# Minibinder variants against a Leptospira oxidoreductase

The target was a short chain dehydrogenase/reductase family oxidoreductase from Leptospira.

Target sequence: MKTNSEPNNLLAIVTGSSKGIGKAISEFLISEGYRVIGISRTKPKSTLLENSPLYRHVVLDLSDTKEIRLRLSNILKEEPPLKILVNNAGFGNFSPHEEIPFEELEKMLTVNFVSPILITKLFLRDLKKMEVGSFKFTRSRH

Starting binder: GLEEAKEELREVARSKIRAARELAKRLKERGLGPAREVVEFFIERAEEFENFDFDAIKSEKNKLRIIDLFKSLLEEAEELFEELEEI

Predicted starting complex, target first:
């Protein structure tokens, strides 16, 4: 049954796409005909995503804001206008009082707060320019 | 000193949270769901900054660096909110 391959020429970007909720969202969007770009430090272990011509994975460390600007700039040039942005990447919580090295805390804050804002700014300006699209944040809980 | 820097951060965070809550209400009334979600994401993070336990950080130098980082993040997000209202 060929039910999930009909393209709708719309682009979705999902951060934190290698596992968990981000992977599940990516698989759902593929089944709805979206082109999906998944962004995470590692590729997902998903035969559905790996075998889909609609899925492209970008290996990127979201604590590196310079790489975010560069890589997303290229995506904006190469792909159809963005319709959906899922800011799902993130880790940790602030409840642990454990000794965390400053560099790890800085990375965590960058991934959890700076990068979603930066990514959203980059695409909001493009979406307004194209007068097309919307975006969503996810609230990862588990 | 350090205690003065902490209080300044809390004041900045409280001020920006208040403005963000007002913005989120306006965006909800206008039916701008994606933009409202960005603002609600910011509010949650800013509350974590306001309530951050700096005793978890041993170095006073690092505490001050983190305070500066929190302020920078709050400012950058505020600039994004101006663009959201221009939709």
């Amino acid at each position: 049954m060929k039910t999930n391959s009909e393209p709708n020429n719309l682009l979705a970007i999902v951060t934190g796409s290698s596992k968990g909720i981000g992977k599940a969202i990516s698989e759902f969007l593929i089944s709805e005909g979206y082109r999906v770009i998944g962004i995470s430090r590692t590729k997902p272990k998903s035969t559905l995503l790996e075998n889909s011509p609609l899925y492209r994975h970008v290996v990127l460390d979201l604590s590196d804001t310079k790489e975010i600007r560069l890589r997303l700039s290229n995506i904006l040039k190469e792909e159809p206008p963005l319709k959906i942005l899922v800011n799902n990447a993130g880790f940790g919580n602030f409840s642990p009082h454990e000794e965390i090295p400053f560099e790890e805390l800085e990375k965590m804050l960058t991934v959890n707060f700076v990068s979603p804002i930066l990514i959203t700014k980059l695409f909001l300006r493009d979406l307004k320019k194209m007068e097309v699209g919307s975006f969503k944040f996810t609230r990862s809980r588990h | 000193g350090l205690e003065e820097a902490k209080e300044e951060l809390r004041e900045v965070a409280r001020s920006k949270i208040r403005a963000a809550r007002e913005l989120a209400k306006r965006l909800k009334e206008r039916g701008l769901g994606p933009a409202r979600e960005v603002v609600e994401f910011f509010i949650e993070r800013a509350e974590e900054f306001e309530n951050f336990d700096f005793d978890a950080i041993k170095s006073e130098k690092n505490k001050l660096r983190i305070i500066d980082l929190f302020k920078s993040l709050l400012e950058e997000a505020e600039e994004l909110f101006e663009e959201l209202e221009e939709i």

All structures and binding effects here are model predictions, and experiments might show something different.

## The hydrophobic face of helices 2 and 3

The R45H mutation replaced an arginine in binder helix 2 that lay against target F113. The predicted outcome was a large gain of affinity. H45 kept that contact, while binder V38 and F41 reached target I117. A compact ring may have let the helix settle better than a long, charged side chain did. This variant became the reference.

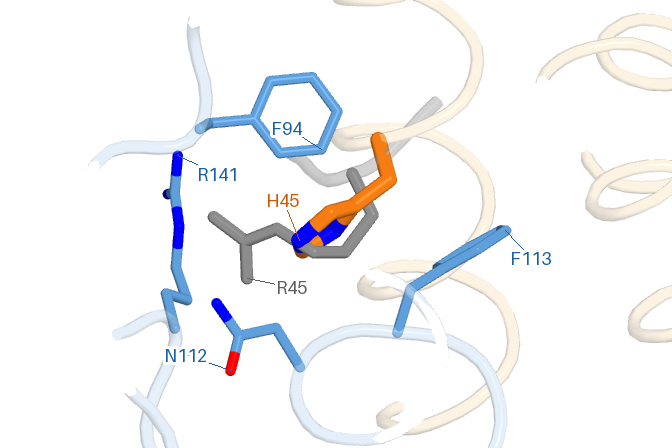
R45H near target N112 and F113, with the old side chain gray, the new one orange and target residues blue. Dashes in these pictures mark polar contacts in a single prediction; a bond that most other predictions lack is treated as absent in the text.

V38E/L69F changed a helix 2 valine touching target I117 and T120, and a helix 3 leucine touching target F102, L105, E106 and L109. It was flagged for a possible large loss of affinity. The pose shifted: E38 left target I117 for F135 and F137, and F69 lost target F102 and L105. Charge in a greasy patch or the bulkier ring could have been responsible.

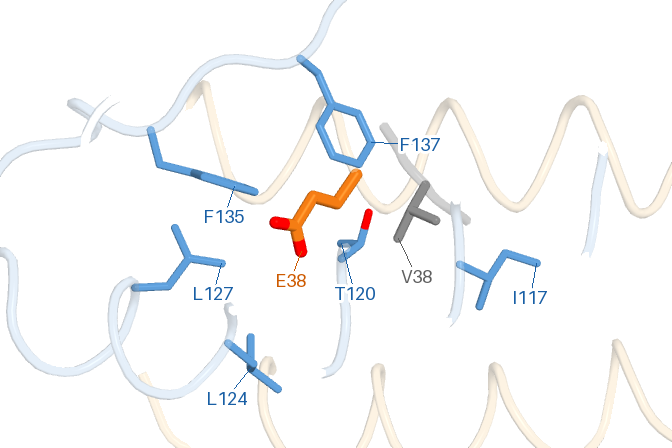
V38E with target I117, T120, F135 and F137.

L69Q/I87T altered the same leucine and the binder's last residue, which rested on target L124, R125 and K128. With both in place, the binder was predicted to fall far short of the reference. Q69 only grazed target E106 and L109, and T87 made no lasting contact. Both polar replacements probably gave up useful hydrophobic packing.

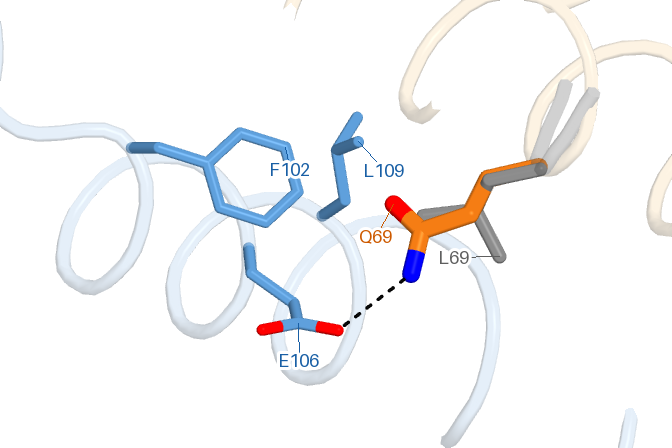
L69Q with target F102, E106 and L109, the old binder overlaid on the new pose.

F49V shrank a helix 2 residue that leaned on target F113. In the model, this variant bound much less strongly than the reference. V49 hardly reached F113, the pose moved, and binder V38 and F41 lost target I117. Valine was probably too short to do the aromatic ring's job.

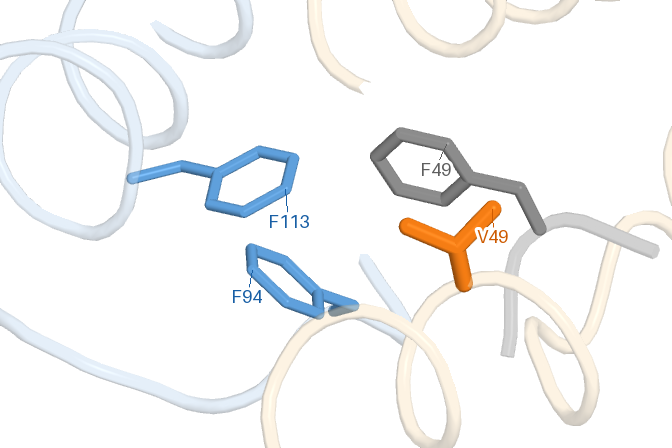
F49V with target F94 and F113.

L80V shortened a helix 3 side chain that touched target I117, L118 and K121. Once mutated, the binder was expected to hold the target more loosely. V80 kept I117 and K121 but lost L118, suggesting that leucine's extra reach mattered. The reference still carried only R45H.

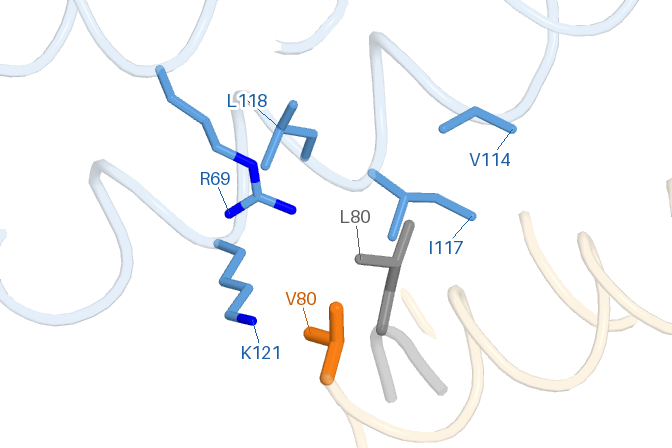
L80V with target I117, L118 and K121.

## The start of helix 2 and the loop that follows the helix

P34A/A56R replaced a helix 2 proline lying on target F135 and a loop alanine with no stable target contact. The predicted outcome was a gain of affinity. In a shifted pose, A34 met target L127 and M130, while R56 hydrogen-bonded to the backbone of target F94 and S95 and touched I100. Either the new polar anchor or the reseated helix could have helped, and both mutations entered the reference.

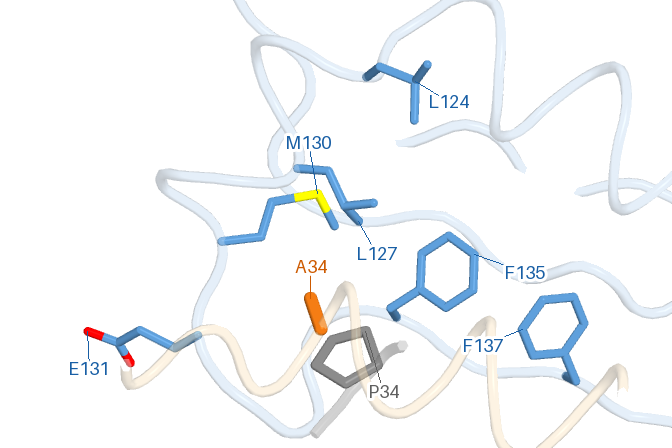
P34A with target L127, M130 and F135.

A34Q then changed the alanine sitting on target L127 and M130. The model flagged a possible large affinity loss. Q34 instead touched target F135 and hydrogen-bonded to the backbone of E131 and F135, while binder A35 lost target L127. The new bonds apparently did not make up for leaving the hydrophobic patch.

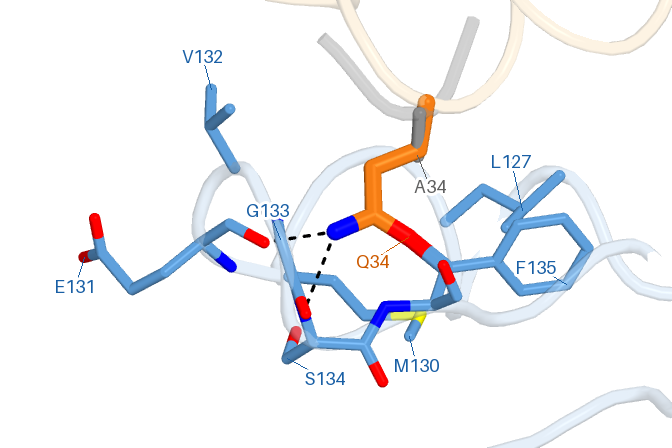
A34Q with target L127, M130, E131 and F135.

A34V/F49Y changed that alanine again, along with the phenylalanine then touching target L109 and F113. With this pair, the binder appeared in the model to outbind the reference. The pose shifted, V34 nestled against target L124, L127 and F135, and binder V38 and F42 regained target I117. Y49 kept F113. Valine plausibly filled the nonpolar patch better while tyrosine preserved the ring, but their contributions were not separated. Both were carried forward.

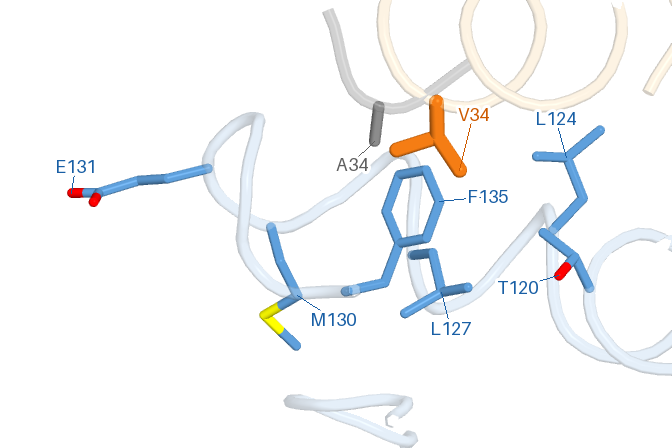
A34V with target L124, L127, M130 and F135.

## Helix 3 and its neighbors

L69F, now alone, enlarged the leucine set among target F102, L105, E106 and L109. The variant was computed to bind far less strongly than the reference. F69 again lost F102 and L105, and as the pose moved, binder V34 and A35 left target L124. The site seemed to need leucine's shape as well as its hydrophobicity, so L69F may have been enough to explain the V38E/L69F result.

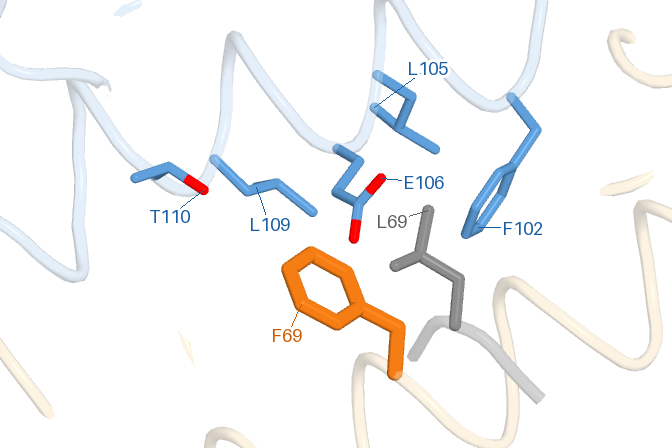
L69F with target F102, L105, E106 and L109.

I66K/F81H changed helix 3 residues that touched target L105 and brushed target I117, respectively. With these adopted, predicted binding became much looser. K66 still met L105, H81 had no persistent contact, and binder H45 and R56 lost their hydrogen bonds to target N112 and S95. A charge beside L105 may have been costly, as may the loss of the nonpolar ring at binder position 81.

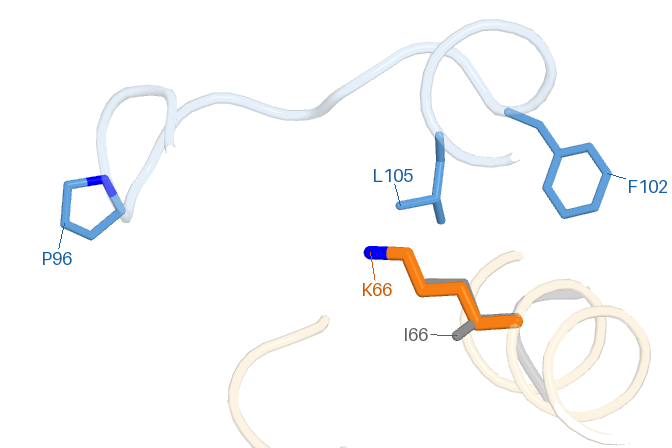
I66K with target P96, F102 and L105.

F41L/I66M replaced a helix 2 ring spanning target F113, P116, I117 and F137, and the isoleucine on target L105. The prediction was a loss of affinity. L41 no longer reached F113, although M66 added target P96 and F102. The smaller residue at 41 may have cost more than methionine returned, but neither mutation was tried alone.

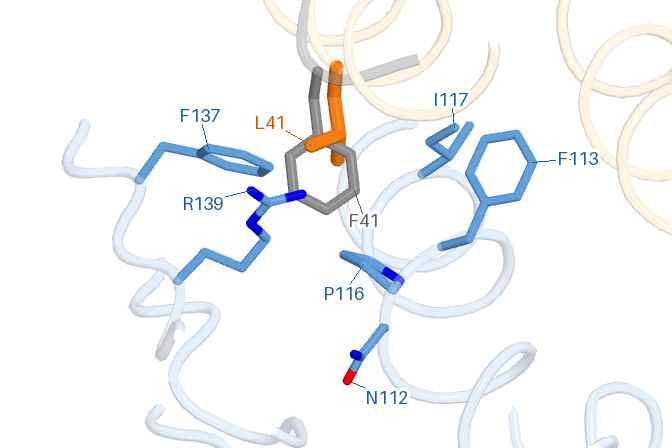
F41L with target F113, P116, I117 and F137.

## The loop and the edges of helix 2

R56H replaced the loop arginine that hydrogen-bonded to target S95. It drew a flag for possible affinity loss. H56 made only a glancing contact with target H97, probably because it was too short to reach S95. This supported a role for arginine in the earlier P34A/A56R result.

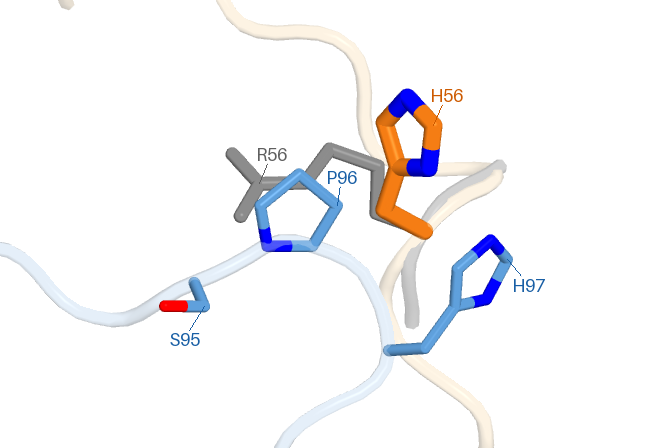
R56H with target S95, P96 and H97.

E37Y/H45W changed a helix 2 glutamate lying on target F135 and the histidine that touched target F113 and hydrogen-bonded to the N112 backbone. Carrying both, the binder was predicted to underperform the reference by a wide margin. Y37 added target F137, while W45 touched N112 and F113 without the hydrogen bond. Binder I57, K58 and N62 also lost interactions with target H97 and E98. Tryptophan may have been too bulky, though tyrosine could have shared the blame.

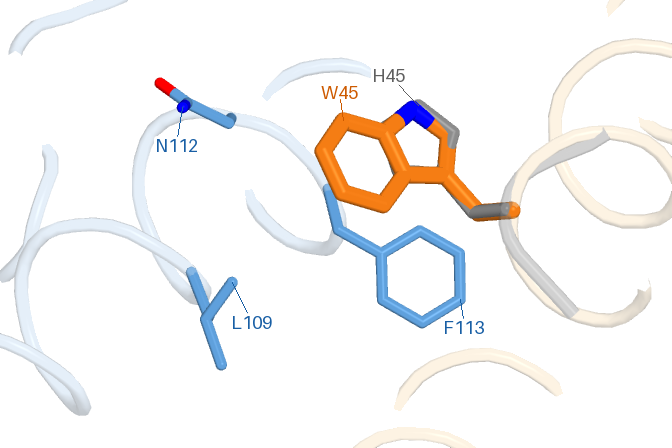
H45W with target L109, N112 and F113.

E37I changed only the glutamate on target F135. The variant's modelled binding was weaker than the reference's. I37 touched target V132, F135 and F137, yet binder I57 and N62 lost target H97 and E98. The local contacts did not explain the result, but as with tyrosine, extra packing here coincided with losses around the distant loop.

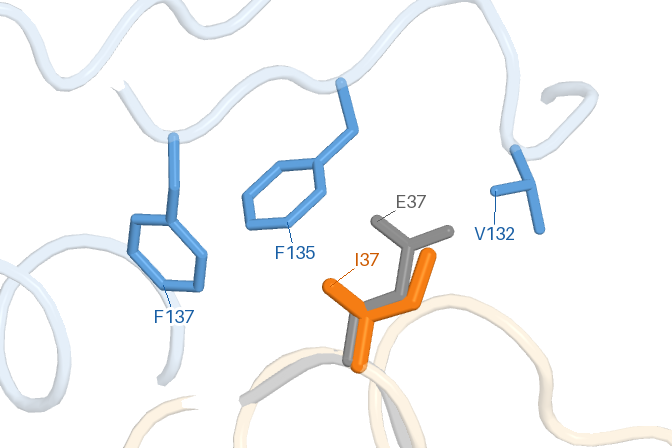
E37I with target V132, F135 and F137.

## Around target F113

L73F enlarged a helix 3 leucine that contacted target L109, F113 and V114. After this mutation, the binder was expected to grip the target far more loosely. F73 lost L109, and the hydrogen bonds from binder H45 and R56 disappeared. The rigid ring probably fitted poorly in this closely packed center.

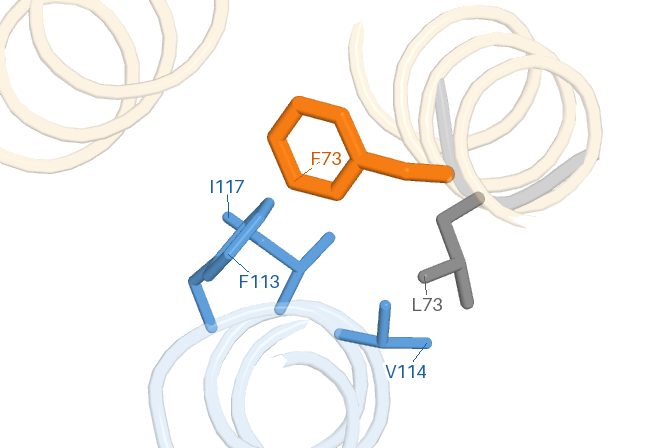
L73F with target F113, V114 and I117, the old binder overlaid on the new pose.

A77M lengthened a helix 3 alanine that also touched target F113. The predicted outcome was a large loss of affinity. M77 found no new partner, the pose shifted, and binder V34 lost target L124 and L127. There seemed to be little room for a long side chain.

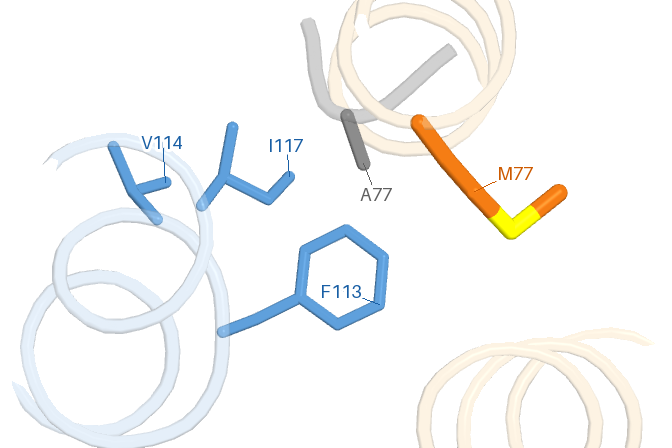
A77M with target F113, V114 and I117.

H45L/N62F replaced the histidine bonded to the target N112 backbone and a helix 3 asparagine bonded to target E98. The pair was flagged for a possible large drop in affinity. In a shifted pose, L45 lay on target F113 and I117, and F62 on target F102 and L105. Neither side chain could hydrogen-bond, and the added hydrophobic contact apparently did not compensate.

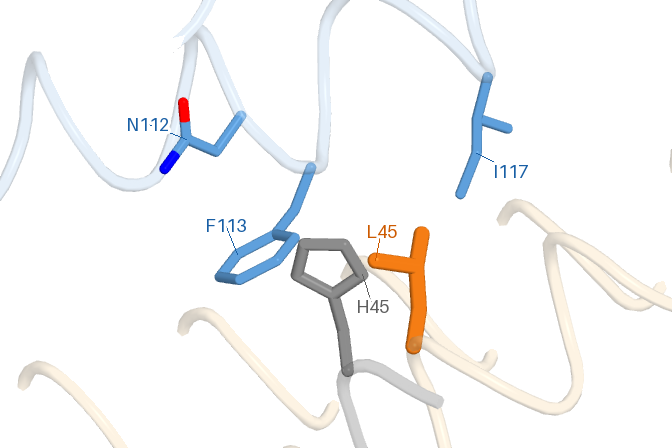
H45L with target N112, F113 and I117.

## The interface as a whole

The best design was the reference established by A34V/F49Y, which differed from the start by P34V/R45H/F49Y/A56R. It was predicted to bind far better than the starting binder, and its interface was modelled with confidence.

Final binder: GLEEAKEELREVARSKIRAARELAKRLKERGLGVAREVVEFFIEHAEEYENFDFDRIKSEKNKLRIIDLFKSLLEEAEELFEELEEI

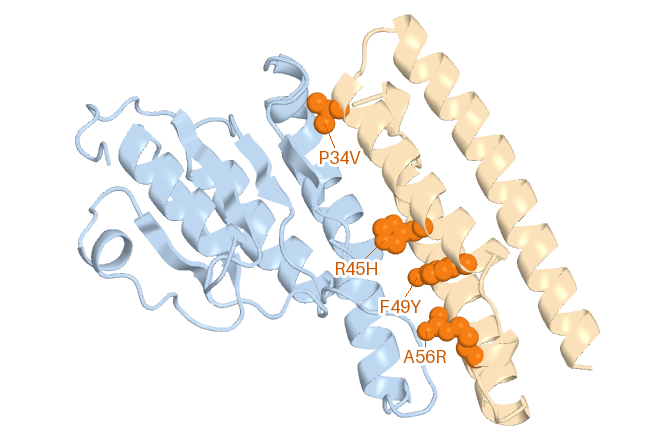
The final complex, with the target pale blue, the binder pale orange and side chains that differ from the start as orange spheres.

The predictions favored a closely fitted hydrophobic center on target L109, F113 and I117. On the binder, that meant aromatic rings at 41 and 49, leucines at 69, 73 and 80, and a small residue at 77. Valine at binder position 34 suited the patch formed by target L124, L127 and F135. Nonpolar V38, I66 and I87 were also retained, though they were only changed in pairs.

Around that center, the predictions favored specific polar groups on the binder: H45 beside target F113 and the N112 backbone, R56 reaching target S95, N62 meeting target E98, and glutamate kept at 37. They disfavored larger side chains at 69, 73 and 77, smaller ones at 49 and 80, and polar replacements in the hydrophobic patches. Extra local contacts were no guarantee of better predicted binding, especially when contacts elsewhere on the interface were lost.